User: The target is a nuclear transport factor 2 family protein from Gammaproteobacteria.

Target sequence: MISLGAQAKADCTTSCQLSKVNQYFDALDTVSYKGSTVADIDALISLMHDEVKYEHIEYQANFDKPAWRRAFLRNLESGRYDSATSREIRVLRTIPGKSHIAVEYAYGVNQADGSWQQQEPMLAVFGFKDGKISLIRELW

Starting binder sequence: SEEEKEKIKKERRFKVYNLIMAADYGDEMRKKLAKILDISEEEAQKAIKDLDENPKYSTGLGLKLFIDKVVDKSMQ

The two are predicted to dock like this:
């Protein structure tokens, strides 16, 4: 279903925002795995507002959209993802608020028996503008 | 002093994280890491090889472990 969001109010509802969070982690998972491509990076980046801010609180890092795209490109071109084991990023919990969602997520290693071995959970806050992700604040 | 030592560690952790996330390649990453940590380029190359080849560093918390390890070692 296509809303008239481009002509109407730009904000998506909580359901839309939760969908964007899940799409983000699915795209990130695809990009961070062997065989990923520039097209996979651009699919991830397309979820983001042009004014998106990526913030890593502990390391005092702040990236805009072009800088964050360059970081993924460098990792791809340097072969960093070539040794990636079979893994999946899963959203563990969400706490929706006004135009923001707090998210607990984890990487996990896919086991030969089909189980998913969860690693330590991580916290992030997502903000939204015009139906796109405008803030990703990492707290790990 | 211990206060100054902790300030240096914090600045090094910030610089290492941002270096890893930057678009620099090969020799430039090695040279910059060596400069940030005040270590030899040979030691920096060993650290980069460990980062690139060790699956435990491929997650966000894994990356934190790597950064803490190399920064703490650089202060010895």
């Amino acid at each position: 279903m296509i809303s008239l969001g481009a002509q109407a109010k730009a904000d998506c509802t909580t359901s839309c925002q939760l969908s964007k969070v899940n799409q983000y982690f699915d795209a990130l998972d695809t990009v961070s795995y062997k065989g990923s491509t520039v097209a996979d990076i651009d699919a991830l980046i397309s979820l983001m507002h042009d004014e998106v801010k990526y913030e890593h609180i502990e390391y005092q890092a702040n990236f805009d959209k072009p800088a964050w795209r360059r970081a993924f490109l460098r990792n791809l071109e340097s072969g960093r993802y070539d040794s990636a084991t079979s893994r999946e990023i899963r959203v563990l919990r969400t706490i929706p608020g006004k135009s923001h969602i707090a998210v607990e997520y984890a990487y996990g290693v896919n086991q030969a028996d089909g189980s998913w071995q969860q690693q330590e959970p991580m916290l992030a806050v997502f903000g939204f503008k015009d139906g796109k992700i405008s803030l990703i604040r990492e707290l790990w | 002093s211990e206060e100054e030592k902790e300030k240096i560690k914090k600045e090094r952790r910030f610089k290492v994280y941002n270096l890893i996330m930057a678009a620099d390649y090969g020799d430039e990453m090695r040279k910059k890491l060596a400069k940030i940590l005040d270590i030899s380029e040979e030691e920096a190359q060993k650290a980069i090889k460990d980062l690139d080849e060790n699956p435990k560093y491929s997650t966000g918390l894994g990356l934190k472990l790597f950064i803490d390890k190399v920064v703490d070692k650089s202060m010895q």

Model: All structures and binding outcomes here are computed predictions, not measurements.

User: The first step is Tyr17→Leu in the binder's first helix. The tyrosine hydrogen-bonds to target Tyr54 and lies against His56, Tyr59, Ala61 and Phe63. Is predicted binding lower or higher afterward?

Model: Lower, so the starting design remains the parent sequence. The variant has no reliable pose. Leucine probably cannot replace the ring's broad contact, and it lacks the hydroxyl.

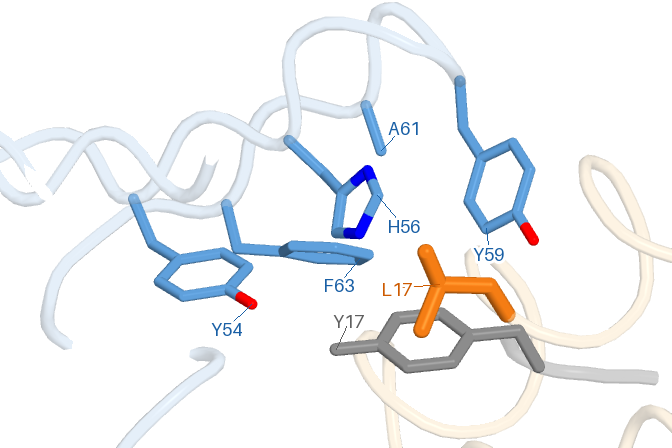
Tyr17→Leu, with the old side chain gray, the new one orange, and target Tyr54, His56, Tyr59, Ala61 and Phe63 blue. Dashes in these pictures mark polar contacts in a single prediction; the description keeps to bonds found in a majority of the models.

User: Binder Arg13, in the same helix, rests on target Tyr59. Is the binder predicted to attach better after Arg13→Trp?

Model: No, less well, and Arg13 stays. The binder cannot be placed with confidence; perhaps a rigid indole fits poorly where arginine can bend.

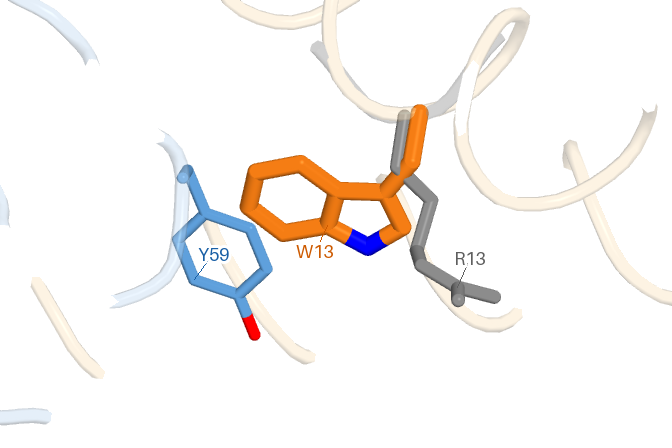
Arg13→Trp beside target Tyr59.

User: Binder Tyr25, in a loop, contacts target Arg74 and hydrogen-bonds to Glu77. Would Tyr25→Phe make a stronger or weaker binder?

Model: Neither; predicted binding is comparable, so it is not kept. Phenylalanine still meets target Arg74 while other contacts shift, suggesting that the hydroxyl is dispensable.

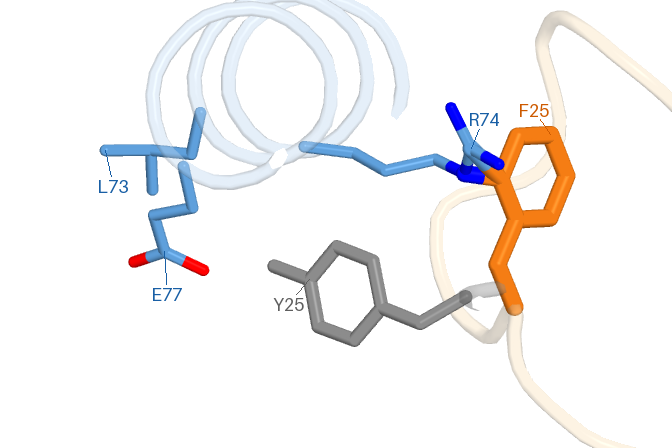
Tyr25→Phe with target Leu73, Arg74 and Glu77.

User: Ile67, in the binder's fourth helix, touches target Tyr59. Is computed binding lower or higher after Ile67→Trp?

Model: Lower, so Ile67 stays. No dependable pose emerges to show why, but tryptophan may be too bulky for the space beside target Tyr59.

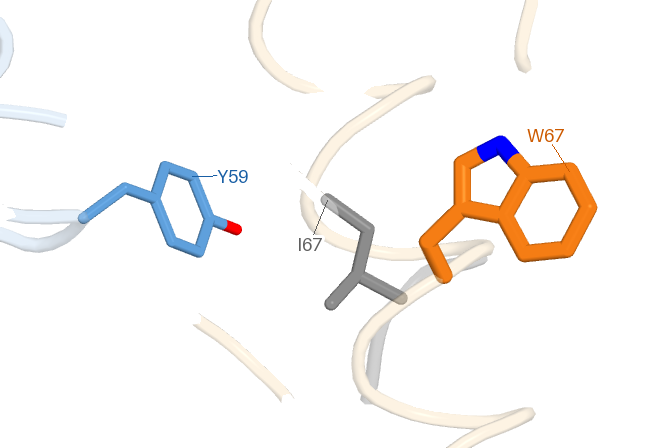
Ile67→Trp laid onto the parent's pose, beside target Tyr59.

User: Asp52, in the binder's third helix, only grazes target Arg80 and Ser83. Is the binder expected to attach better after Asp52→Leu?

Model: Yes, far better, and this becomes the parent sequence. Leucine settles against target Arg80. Elsewhere, binder Phe14 reaches target Glu58, binder Asn18 hydrogen-bonds to the backbone of target Tyr59, and the backbone of binder Met21 bonds to target Arg74. Arginine offers a hydrocarbon stretch as well as a charge, and covering it may seat the whole binder better.

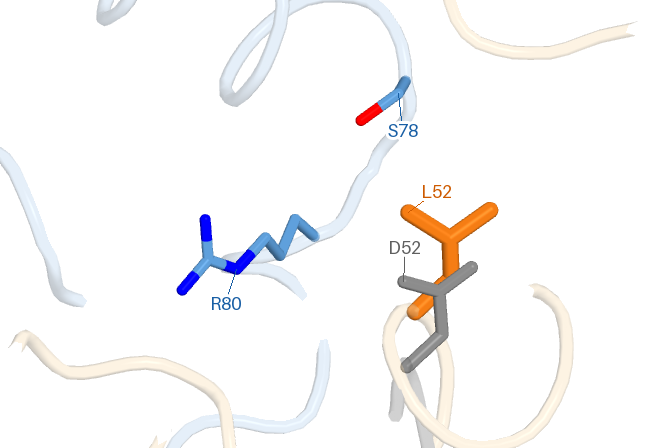
Asp52→Leu with target Ser78 and Arg80.

User: Phe14, in the binder's first helix, now lies against target Glu58, Tyr59 and Gln60. Would Phe14→Ile give a stronger or weaker binder?

Model: Stronger in the prediction, so it joins the parent sequence. Isoleucine keeps target Tyr59 and Gln60 but gives up Glu58. The contacts alone do not explain the gain; a smaller side chain may fit more comfortably.

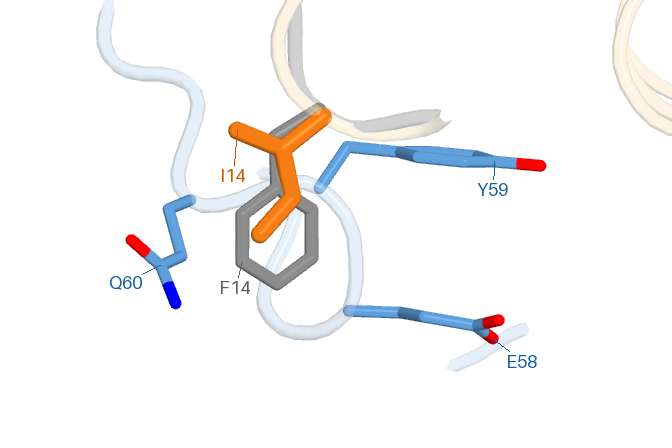
Phe14→Ile with target Glu58, Tyr59 and Gln60.

User: This step pairs two binder loop mutations, Ala23→Val and Thr59→Asp. The alanine touches target Ala71, and the threonine meets target Arg87 and Tyr107. Is predicted binding lower or higher?

Model: Higher, and both are carried forward. The valine only brushes target Arg74. The aspartate stays against target Tyr107, forms a salt bridge with Arg87 and makes a backbone hydrogen bond to Arg80. Binder Leu51 gains contact with target Arg80, and binder Lys56 a backbone bond to target Arg87, while binder Ala22 loses its bond to target Arg74. Charge pairing is a plausible contributor, but neither mutation is tested alone, so neither can take the credit.

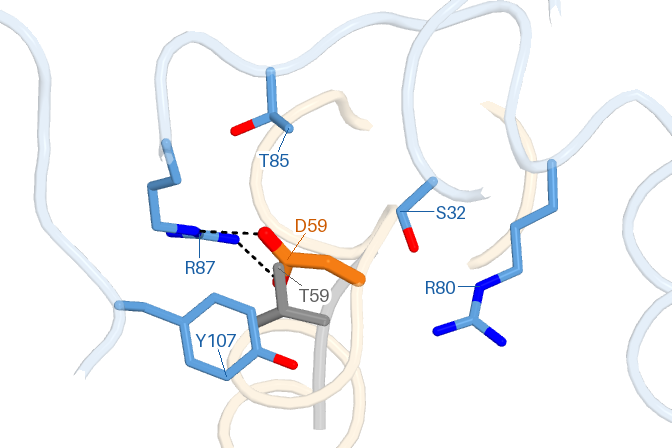
Thr59→Asp with target Ser32, Arg80, Thr85, Arg87 and Tyr107.

User: Glu53, in the binder's third helix, hardly reaches target Ser83. Does the modelled binder attach better after Glu53→Thr?

Model: No, about as before, and the parent sequence stands. Threonine makes a backbone hydrogen bond to target Ser83, which apparently adds little.

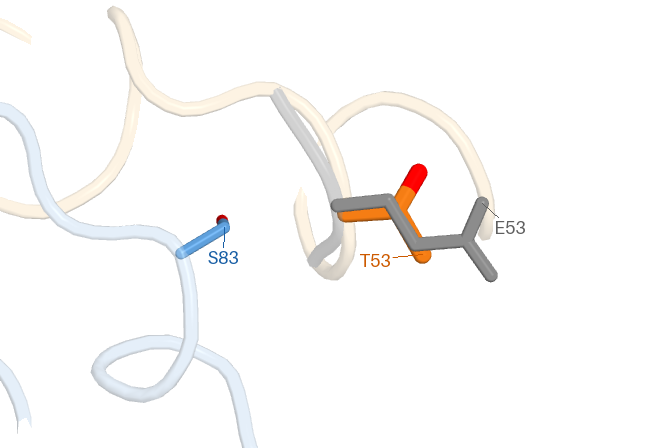
Glu53→Thr beside target Ser83.

User: Binder loop residue Tyr57 hydrogen-bonds through its backbone to target Arg80. Would Tyr57→Phe make the binder stronger or weaker?

Model: Neither, by the prediction, so Tyr57 stays. The bond persists, presumably because it does not involve the hydroxyl being removed.

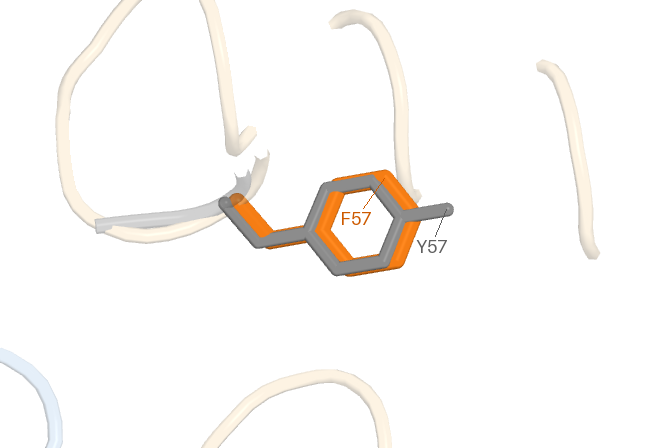
Tyr57→Phe, with no target residue near enough to draw.

User: Binder Pro55, in the same loop, sits against target Ser83. Is computed binding lower or higher after Pro55→Leu?

Model: Lower, so Pro55 stays. Leucine still touches target Ser83, while target Arg74 regains its bond to binder Ala22 and trades packing for a salt bridge with binder Asp24. These contacts do not explain the drop. Proline's rigidity may help shape the loop.

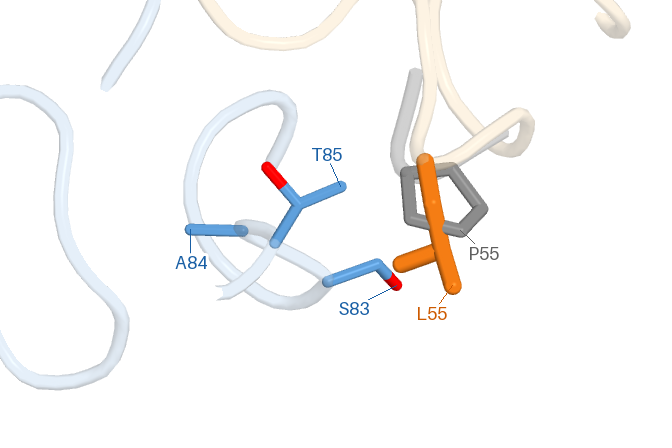
Pro55→Leu with target Ser83, Ala84 and Thr85.

User: Gly60, in the binder's fourth helix, makes a backbone hydrogen bond to target Tyr107. Is attachment predicted to improve after Gly60→Ala?

Model: No, it is about as before, and glycine stays. Alanine nestles against target Tyr107 and Trp140 in place of that bond. Binder Asp59 adds packing against target Arg87, but binder Leu51 and Lys56 lose their contacts, so gains and losses may cancel.

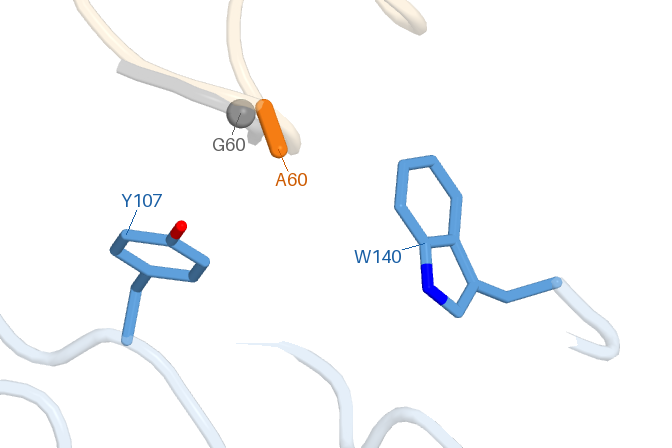
Gly60→Ala with target Tyr107 and Trp140.

User: Binder Tyr25 now lies along target Arg74, Asn75 and Ser78, hydrogen-bonding to Asn75. Would Tyr25→Phe make this parent sequence a stronger or weaker binder?

Model: Neither; the prediction is comparable, and tyrosine stays. Phenylalanine keeps the same neighbours without the hydrogen bond, while binder Asp24 slips off target Arg74. Again the hydroxyl seems to matter little.

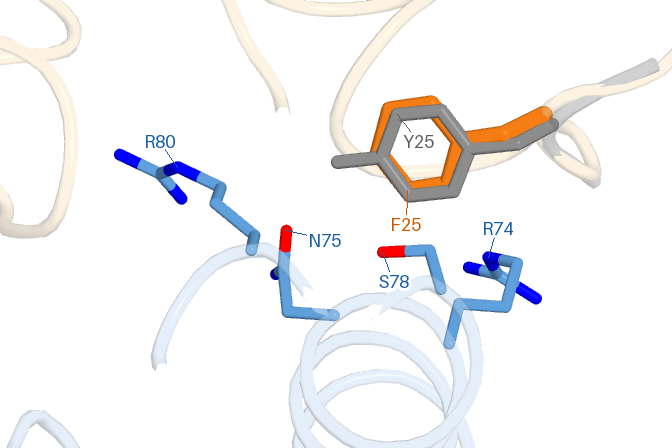
Tyr25→Phe with target Arg74, Asn75, Ser78 and Arg80.

User: Leu65, in the binder's fourth helix, just skims target Arg87. Is modelled binding lower or higher after Leu65→Trp?

Model: Essentially the same, so it is not adopted. Tryptophan leans on target Arg87 and Gln119 and hydrogen-bonds to Glu120. Why these added contacts bring no benefit is unclear.

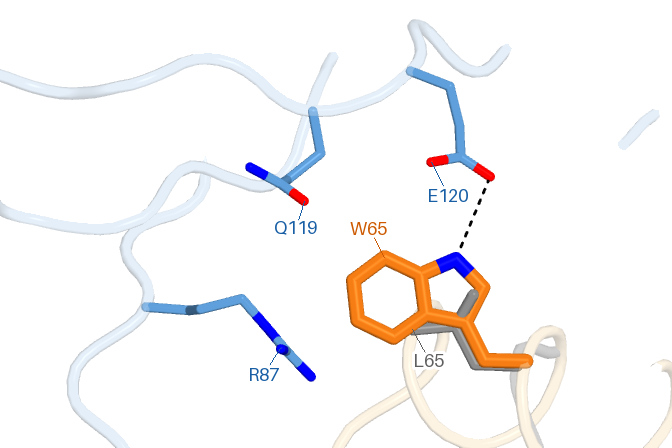
Leu65→Trp with target Arg87, Gln119 and Glu120.

User: Binder loop residue Asp24 rests against target Arg74. Is the binder expected to attach better after Asp24→Gln?

Model: No, about as before, so Asp24 stays. Glutamine keeps that contact, though binder Arg13 and Leu51 lose theirs. A negative charge appears unnecessary here.

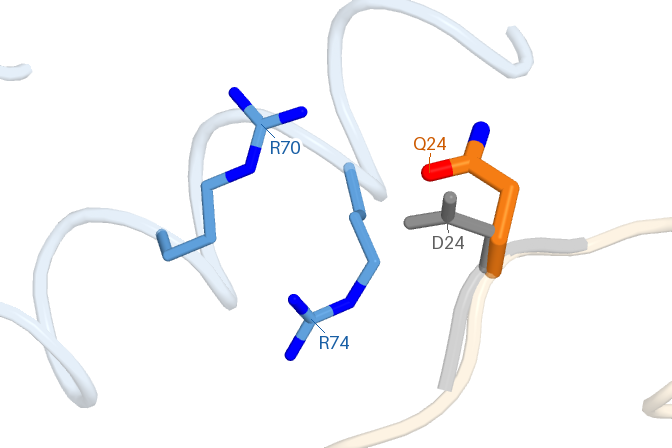
Asp24→Gln with target Arg70 and Arg74.

User: Asp50, in the binder's third helix, has no consistent contact with the target. Would Asp50→Glu give a stronger or weaker binder?

Model: Neither, as computed, and the parent sequence is unchanged. Glutamate also finds no lasting partner, and binder Leu51 leaves target Arg80. The position probably lies too far out to matter much.

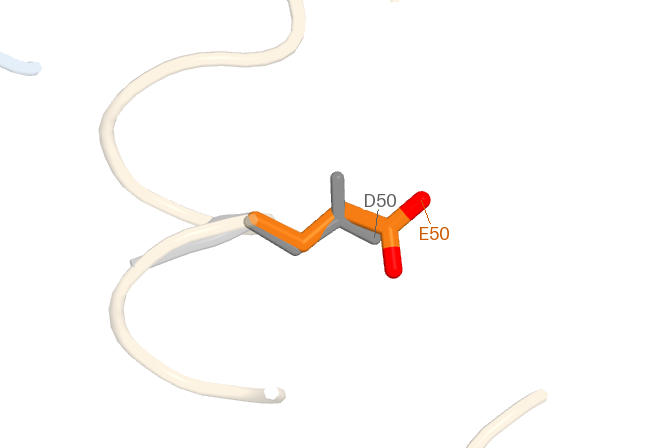
Asp50→Glu, with no target residue close enough to show.

User: Met21, in the binder's first helix, touches target Phe63 and Trp68 and makes a backbone hydrogen bond to Arg74. Is predicted binding lower or higher after Met21→Glu?

Model: Neither, so methionine stays. Glutamate loses target Trp68 but keeps Phe63 and the backbone bond, which may be enough. Binder Leu51 again parts from target Arg80.

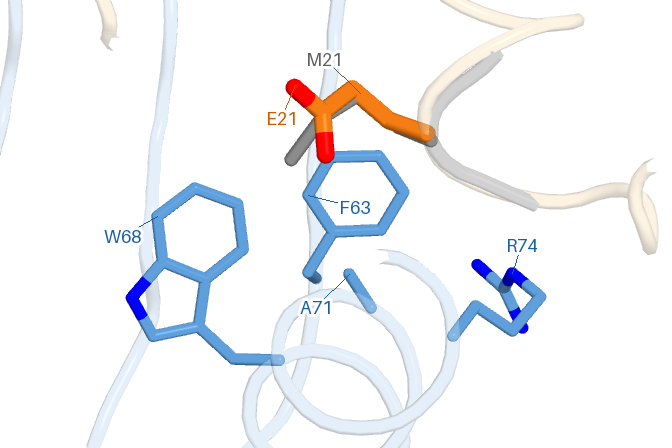
Met21→Glu with target Phe63, Trp68, Ala71 and Arg74.

User: Leu51 itself, in the binder's third helix, leans on target Arg80. Does the modelled binder attach better after Leu51→Phe?

Model: No, about as before, and leucine stays. Phenylalanine meets the same arginine, so the larger ring seems to offer nothing extra.

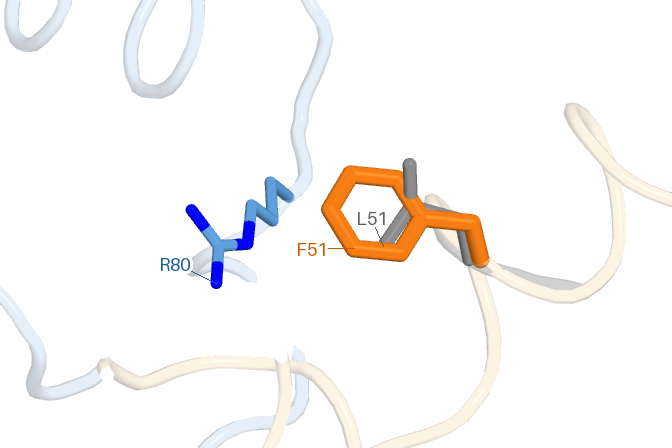
Leu51→Phe beside target Arg80.

User: Ala22, ending the binder's first helix, makes only glancing contact with target Arg74. Would Ala22→Arg make a stronger or weaker binder?

Model: Neither; predicted binding is comparable, and it is not kept. Arginine hydrogen-bonds to the backbone of target Asn62 and touches Phe63, but binder Arg13 loses target Tyr59, possibly offsetting this.

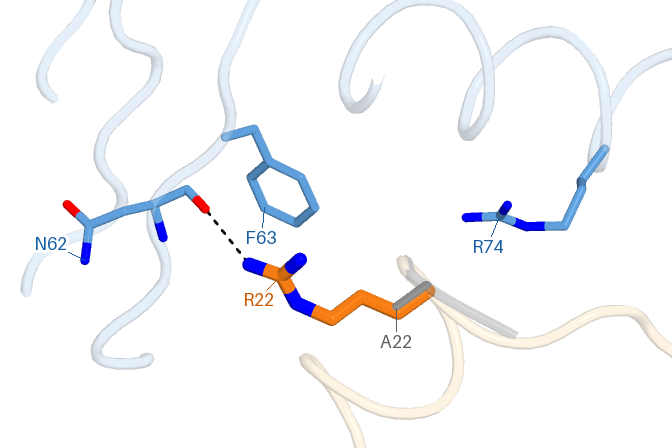
Ala22→Arg with target Asn62, Phe63 and Arg74.

User: Which design is best overall?

Model: The one carrying Phe14→Ile, Ala23→Val, Asp52→Leu and Thr59→Asp. It is predicted to bind far better than the start, with a confidently modelled interface.

Its sequence: SEEEKEKIKKERRIKVYNLIMAVDYGDEMRKKLAKILDISEEEAQKAIKDLLENPKYSDGLGLKLFIDKVVDKSMQ

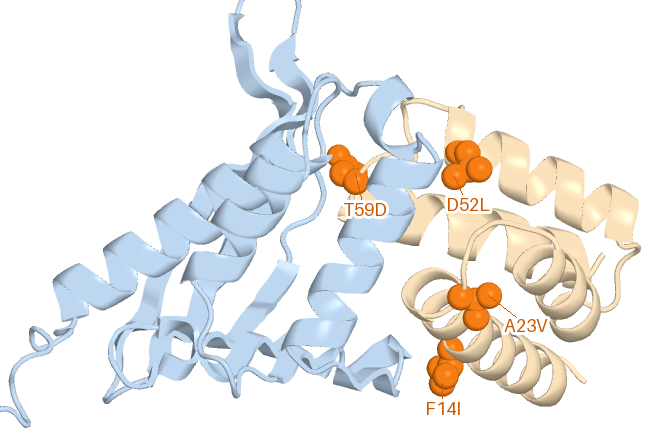
The whole final complex, with the target pale blue, the binder pale orange, and side chains that differ from the start as orange spheres.

User: What does this target want from a binder?

Model: The predictions favor a close fit around target Tyr59, supplied by binder Arg13, Ile14, Tyr17 and Ile67, with binder Asn18 bonding to its backbone. On the binder, they prefer tyrosine over leucine at 17, where it also hydrogen-bonds to target Tyr54, and compact hydrophobic side chains at 14 and 67.

They also favor leucine at binder position 52, against target Ser78 and Arg80, which gives the largest gain. Aspartate at binder position 59, facing target Arg87, belongs in the favored design too, though its support comes only in combination with binder Val23.

In the binder, the predictions argue against tryptophan at 13 or 67 and leucine in place of Tyr17 or Pro55. Positions 21, 22, 24, 25, 50, 51, 53, 57, 60 and 65 tolerate the mutations tried without improving, even where new contacts form, so an added contact alone is a poor guide to predicted binding.